Student: The target is a DUF503 domain-containing protein from Syntrophomonadaceae.

Target sequence: MYVIYGHCELFLPYAANLKDKRMVIRSILDRLKKRINISALEIKYQDLWQRSMLGFAAVAASQTDLNLIREAVRSTLDLHLSEAEIIGLNFDIIPIISD

Starting nanobody, numbered sequentially along the chain: QVQLVESGGGLVQAGGSLRLSCAASGYISSDTYMGWFRQAPGKEREGVAAMRWGGSKGLYADSVKGRFTISRDKGKNTVYLQMDSLKPEDTATYYCAAIERIPDGEPINHWGQGTQVTVSS

Backbone model:
């Protein structure tokens, strides 16, 4: 049993206002939450137009679930590579139930 | 100090095409982003497209995806915006920008003078 959490930094060099950024960020967060049971939100740079940091956390029952969560996060971000550049994506894992 | 000069604007009928050029005088690092922005009279400036100088992939605003293509030629120190399937709503002054990410805070933008694009119906 695990908690998987992490963050992603995004750069939107063409964005000219908060509306431009918010459209992209909302699309990413909404798609991610529809695909998996995960807590996700913008955790830094909320008032900046050209950058964002997303934070996320989920519970995983197994290594298979951990891999599915990682893949869902990466593939959701990959759907937006024409709109945002991924500067960094980091995961950490905490065991919550062991033998 | 980089200077940016846009060219290639003009009058075109809806459905037509234009290619904008942005010639840079000065050094552009591989991590600098080159971008296109536009502003119509009475409206806020909006972003159009950008790409990393050292890369090959374009980033696009949703309103121009599939119609506009950003590219660059390192040998000519120039970035381009190919605009196809133009609409009257694309009418604006188009600005080139050099965009530098910093460790924290708002990126630094260096602007060109702009070039006018007018799309008639």

Tutor: All structures and effects on binding here are computed predictions, not measurements.

Student: The first variant combines G58Q and I99M. The binder's Gly58, in CDR2, only grazes the target's Leu81 and Ser82, while Ile99, in CDR3, rests against the target's Pro13. What would you expect?

Tutor: Expect much weaker binding, with no reliable docked arrangement. Glutamine adds bulk where there was no side chain, and methionine replaces a compact, branched group with a flexible one. Either could disturb the fit, so the blame cannot be assigned.

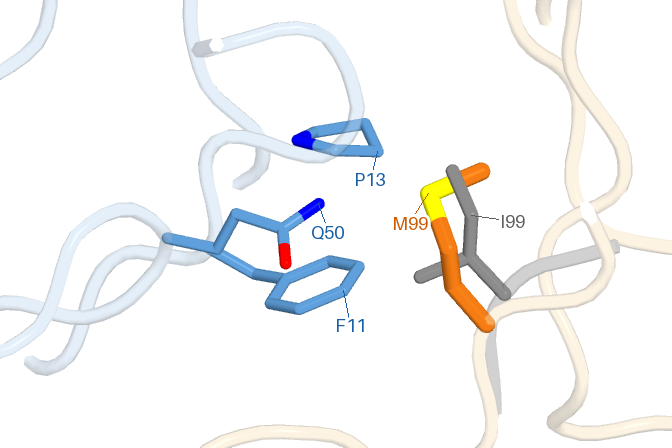
I99M near the target's Phe11, Pro13 and Gln50, with the old side chain gray, the new one orange and target residues blue. Throughout, dashed lines are the polar contacts of just the one model drawn; only those that persist from model to model count as bonds in the text.

Student: Back on the starting design, take L59I with R101G. Leu59 in CDR2 lies against the target's Pro13, Tyr14 and Ser82 through Ala84. Arg101 in CDR3 touches the target's Phe11 and Ile87, close to the like-charged Arg51. Is binding tightened or loosened?

Tutor: Greatly loosened, by the look of the prediction, which finds no convincing pose. Glycine removes a possible charge repulsion, but also the side chain covering Phe11 and Ile87. Isoleucine branches nearer the backbone than leucine and may fit differently. Their effects cannot be separated.

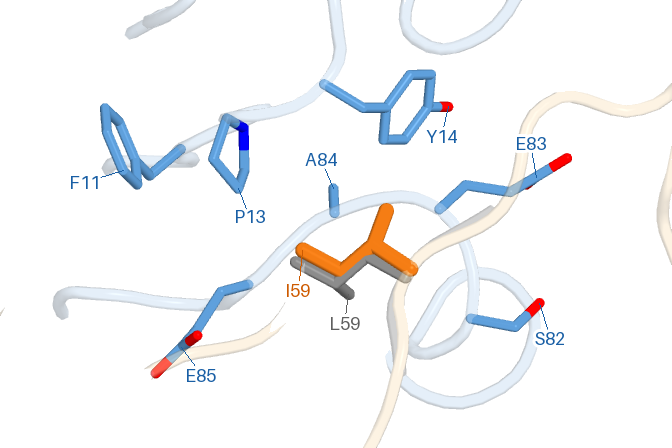
L59I, laid onto the starting pose, with the target's Pro13, Tyr14 and Ser82 through Glu85.

Student: Predict the outcome of G58L with P107G. Gly58 brushes Leu81 and Ser82, and CDR3's Pro107 sits against the target's Phe11 and Gln50.

Tutor: Complex formation is predicted to be disfavoured, and the binder's placement becomes uncertain. Losing the proline ring may cost both packing and loop rigidity, while leucine may crowd position 58. Either or both could be responsible.

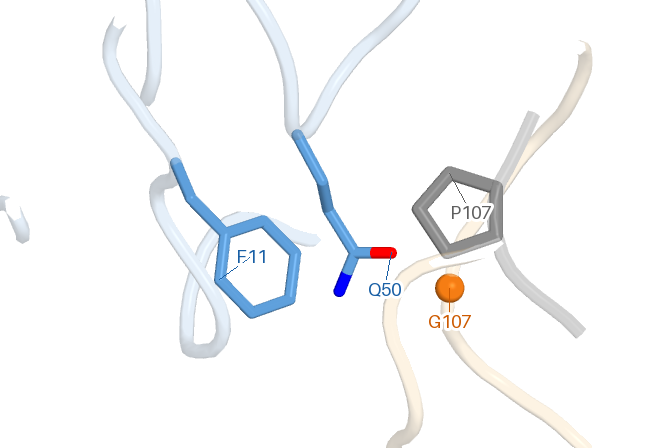
P107G beside the target's Phe11 and Gln50.

Student: The binder's Ala50, in CDR2, touches the target's Pro13 and Tyr14. Does A50F improve binding, or is it a liability?

Tutor: It is a large predicted liability, leaving no trustworthy pose. A methyl group already reaches the target here, so a phenyl ring probably has too little room.

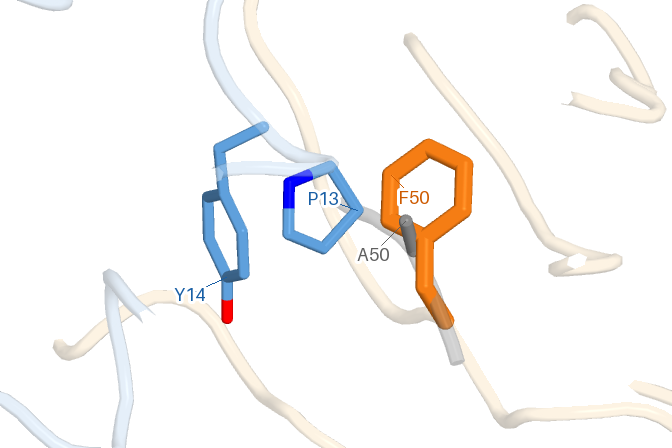
A50F beside the target's Pro13 and Tyr14.

Student: What would you expect from L59K, replacing the leucine that spans Pro13, Tyr14 and Ser82 through Ala84?

Tutor: Expect weaker binding, without a dependable pose. The target's Glu83 and Glu85 might seem to invite a positive charge, but this position probably serves as a nonpolar cover for the two loops, a job lysine does poorly.

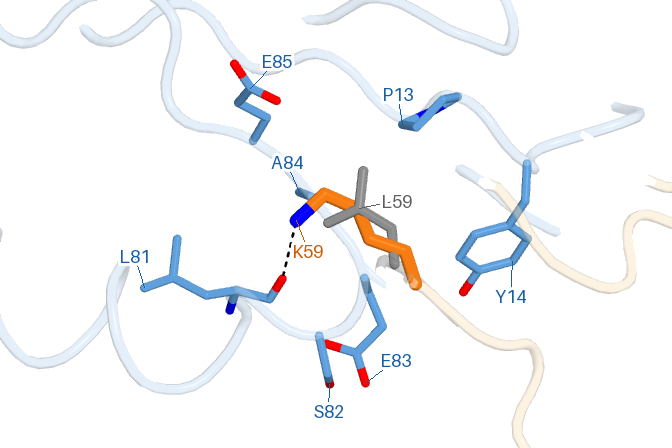
L59K among the target's Pro13, Tyr14 and Leu81 through Glu85.

Student: I99L alters only the branching of the side chain against the target's Pro13. Tightened or loosened?

Tutor: Loosened a great deal in the prediction, and no clear pose emerges. Size and hydrophobicity are essentially preserved, which suggests that isoleucine's shape matters, perhaps in supporting the base of CDR3.

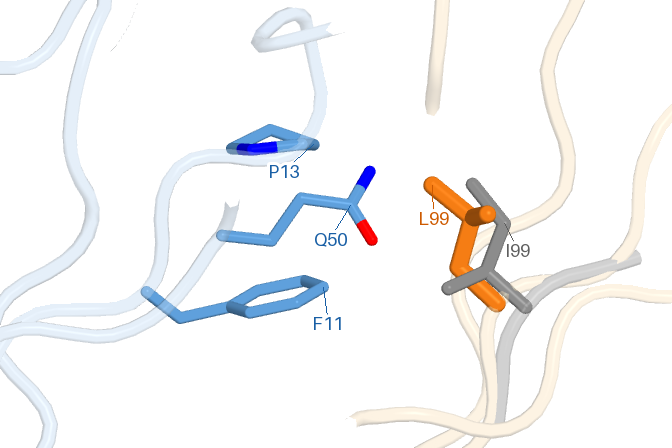
I99L near the target's Phe11, Pro13 and Gln50.

Student: Predict the outcome of A50P, at the alanine that meets Pro13 and Tyr14.

Tutor: Complex formation is predicted to be strongly disfavoured, with the docking unresolved. Proline is fairly small, but it restricts the backbone and lacks an amide hydrogen, so it may distort the strand. Together with A50F, this suggests a need for both a small side chain and an ordinary backbone.

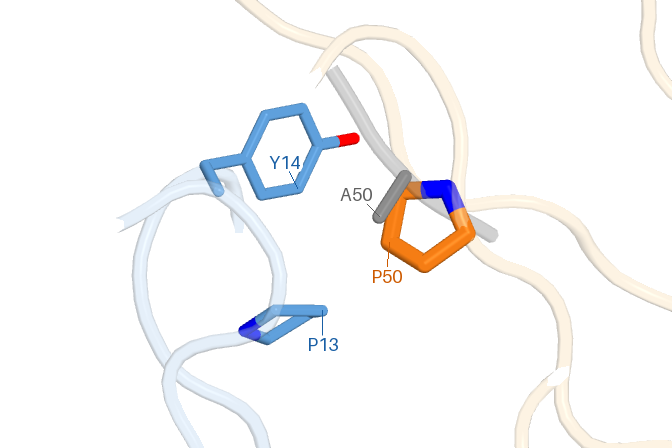
A50P next to the target's Pro13 and Tyr14.

Student: Tyr33 in the binder's CDR1 contacts the target's Phe11, Pro13 and Glu85, and hydrogen-bonds to that glutamate. Is Y33R an improvement or a liability?

Tutor: A severe liability, according to the prediction, which cannot place the binder with confidence. Arginine could in principle pair with Glu85, but it probably cannot replace a ring that covers nonpolar surface while holding a hydroxyl in position.

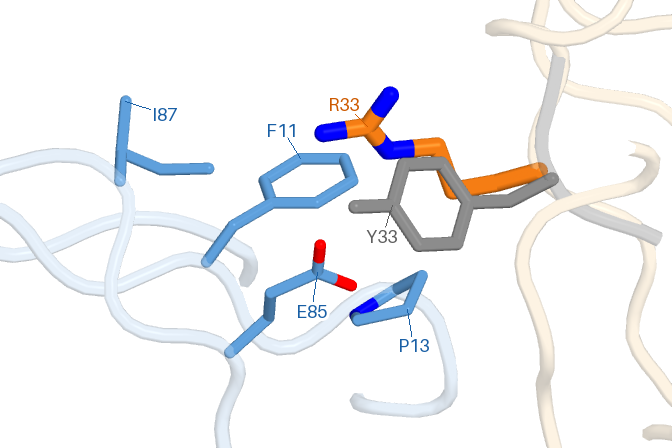
Y33R, laid onto the starting pose, with the target's Phe11, Pro13, Glu85 and Ile87.

Student: What would you expect if L59E put an acid in place of the leucine against Pro13, Tyr14 and Ser82 through Ala84?

Tutor: Expect much weaker binding, again with no credible pose. Glutamate likely sacrifices nonpolar packing and also brings negative charge toward Glu83 and Glu85. That would explain why it fares worse than lysine.

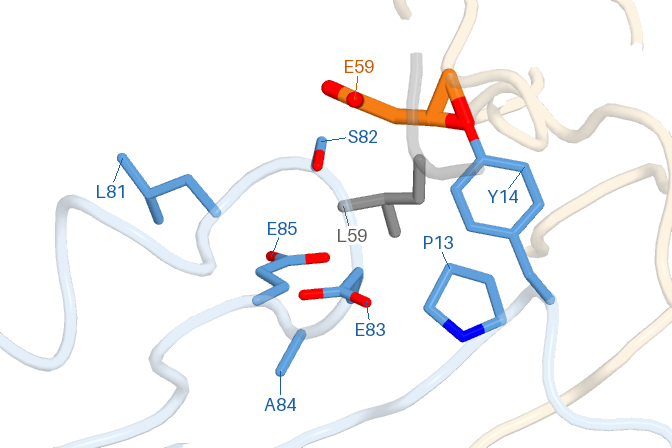
L59E among the target's Pro13, Tyr14 and Leu81 through Glu85.

Student: With I99F, an aromatic ring replaces the isoleucine touching Pro13. Is binding tightened or loosened?

Tutor: The prediction has it sharply loosened, with no settled pose. Leucine, phenylalanine and, in a double mutation, methionine have all fared badly here. Hydrophobicity alone seems insufficient, and isoleucine's branching near the backbone may be what fits.

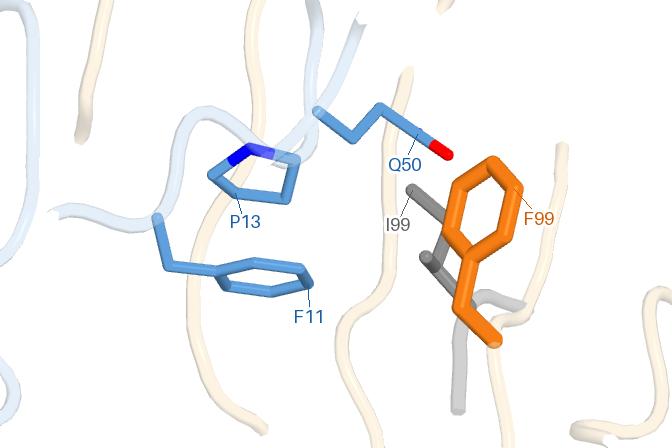
I99F, laid onto the starting pose, near the target's Phe11, Pro13 and Gln50.

Student: Predict the outcome of P107M, where the binder's proline lies against Phe11 and Gln50.

Tutor: Complex formation is predicted to be disfavoured, and the pose is unreliable. Methionine offers nonpolar surface but, like glycine, does not lock the backbone. Proline may help hold CDR3 in shape. The starting sequence remains the best design so far.

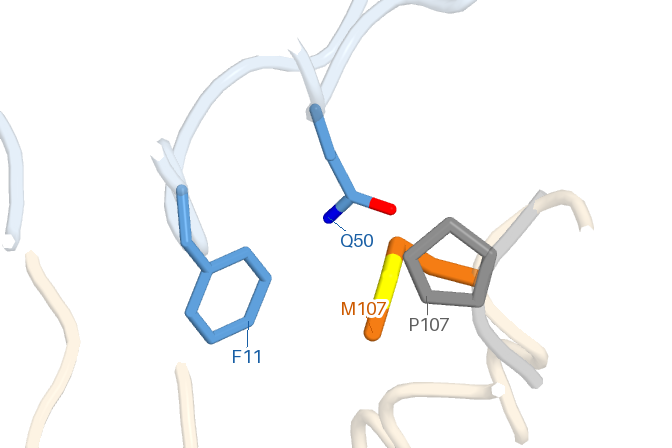
P107M beside the target's Phe11 and Gln50.

Student: The binder's Lys57, in CDR2, makes only glancing contact with the target's Leu81. Does K57R improve binding, or is it a liability?

Tutor: It improves predicted binding and is carried forward. Arg57 lies against Leu81, hydrogen-bonds to its backbone and forms a salt bridge with Glu85. The broad guanidinium group probably reaches partners that lysine misses. Elsewhere, the binder's Leu59 trades contact with Pro13 for Glu85, and its Asp104 gains a salt bridge to the target's Lys44.

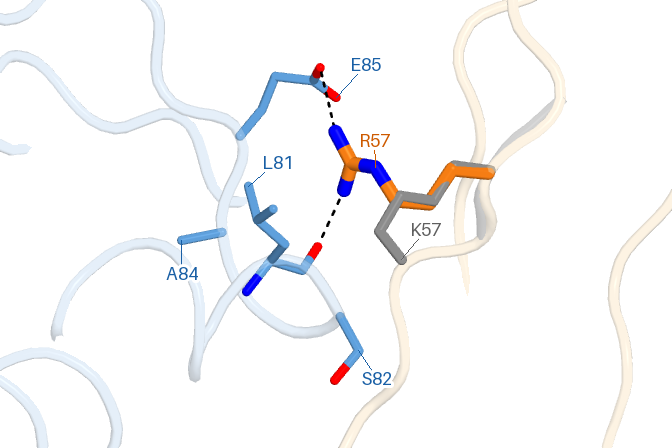
K57R with the target's Leu81, Ser82, Ala84 and Glu85.

Student: What would you expect from adding N109S to that design? Asn109, in CDR3, hydrogen-bonds to the target's Gln50.

Tutor: Expect stronger binding, probably, so this becomes the best design so far. Yet Ser109 makes no persistent contact with the target, and the salt bridge between Asp104 and Lys44 disappears. The contacts do not explain the gain, though they suggest that the bond to Gln50 is dispensable.

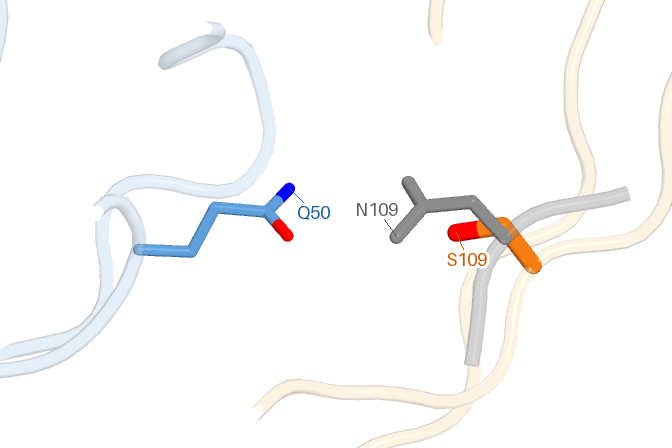
N109S near the target's Gln50.

Student: On top of both mutations come L59F and E106Q. In this design, Leu59 touches Pro13, Tyr14 and Ser82 through Glu85. CDR3's Glu106 rests on the target's Leu48 and Trp49 and hydrogen-bonds to the backbone of Trp49 and Gln50. Tightened or loosened?

Tutor: Tightened, by the look of the prediction, and both mutations are kept. Phe59 covers Pro13 and Leu81 through Glu85, gaining Leu81 while giving up Tyr14. Gln106 retains only the packing on Trp49.

The neighbours shift too. The binder's Arg52 takes over the salt bridge to Glu85 from Arg57, which also loses its hydrogen bond to Leu81. Asp104 pairs with Lys44 again, and Ile99 leaves Pro13. A broad, uncharged ring plausibly suits a site where charged residues fare badly, but neither mutation appears alone, so neither can take the credit.

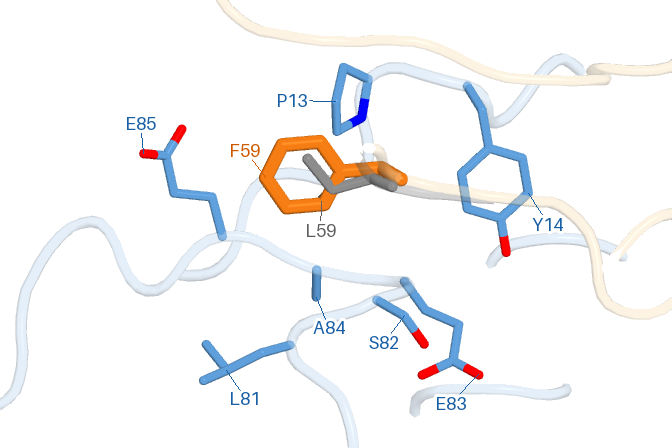
L59F among the target's Pro13, Tyr14 and Leu81 through Glu85.

Student: Predict the outcome of G58T on this new best design so far, where Gly58 still just skims Leu81 and Ser82.

Tutor: Complex formation is predicted to be disfavoured, so glycine stays. Threonine itself hardly touches the target, and the flanking Arg57 and Phe59 both lose contact with Leu81. Glycine may allow a backbone shape that positions its neighbours, which would also fit the poor showing of the glutamine and leucine variants.

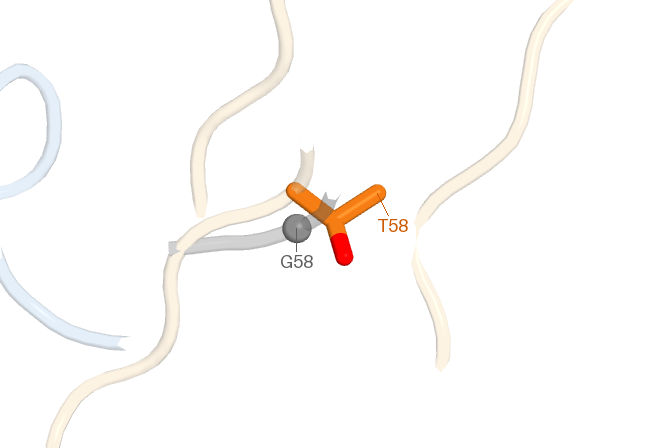
G58T, with no target residue close enough to be drawn.

Student: Take Y33W with R101W on the same design. Tyr33 lies against Phe11, Pro13 and Glu85 and hydrogen-bonds to the glutamate. Arg101 touches Phe11 and Ile87, near Arg51. Improvement or liability?

Tutor: A large predicted liability. Trp33 keeps the packing partners but loses the hydrogen bond. Trp101 keeps Phe11 and Ile87 and adds the target's Glu9 and Arg51, while the binder's Gln106 gains a hydrogen bond to Gln50. More contact evidently need not mean a better fit. The lost tyrosine hydroxyl or the added bulk may be responsible, but this variant cannot distinguish them.

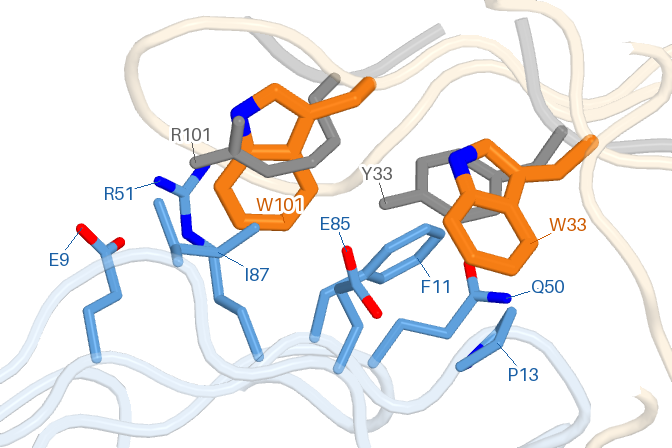
Y33W and R101W with the target's Glu9, Phe11, Pro13, Gln50, Arg51, Glu85 and Ile87.

Student: Which design is best overall, and what does this target want from a binder?

Tutor: The best carries K57R, L59F, E106Q and N109S. Its predicted binding is far better than that of the start, although the modelled interface is only moderately confident.

Its sequence is: QVQLVESGGGLVQAGGSLRLSCAASGYISSDTYMGWFRQAPGKEREGVAAMRWGGSRGFYADSVKGRFTISRDKGKNTVYLQMDSLKPEDTATYYCAAIERIPDGQPISHWGQGTQVTVSS

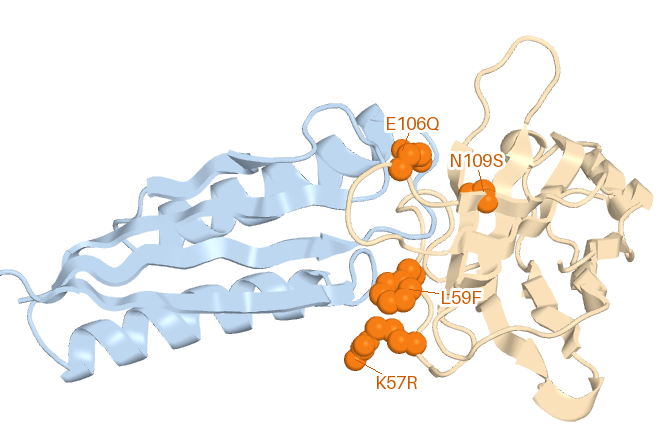
The whole final complex, with the target pale blue, the binder pale orange and the side chains that differ from the start as orange spheres.

Tutor: The predictions favour close-fitting cover for the target's Phe11, Pro13 and Tyr14. On the binder, that means tyrosine at 33, whose hydroxyl also reaches Glu85, a small alanine at 50 and a rigid proline at 107. Isoleucine is preferred at 99, even though it no longer touches the target steadily.

Along the target's Leu81 through Glu85, they favour arginine at 57, glycine at 58 and a nonpolar side chain at 59, where phenylalanine does well in company with Gln106. The binder's Arg52 and Lys65 supply positive partners for Glu85 and Glu83.

Other contacts are present in the best design but never changed individually. The binder's Phe37, Arg45, Tyr60 and Ala61 engage the target's loops, Arg101 covers Phe11 and Ile87, the CDR3 backbone hydrogen-bonds to Arg51, and Asp104 meets Lys44 and Tyr45. At 109, serine is favoured over asparagine despite having no lasting contact.

The predictions argue against charge at 59, bulk or proline at 50, added side chains at 58, and replacing Tyr33, Ile99 or Pro107. They also give no support to swapping Arg101 merely to remove its like charge near Arg51, since both variants that do so fare badly, although each carries a second mutation.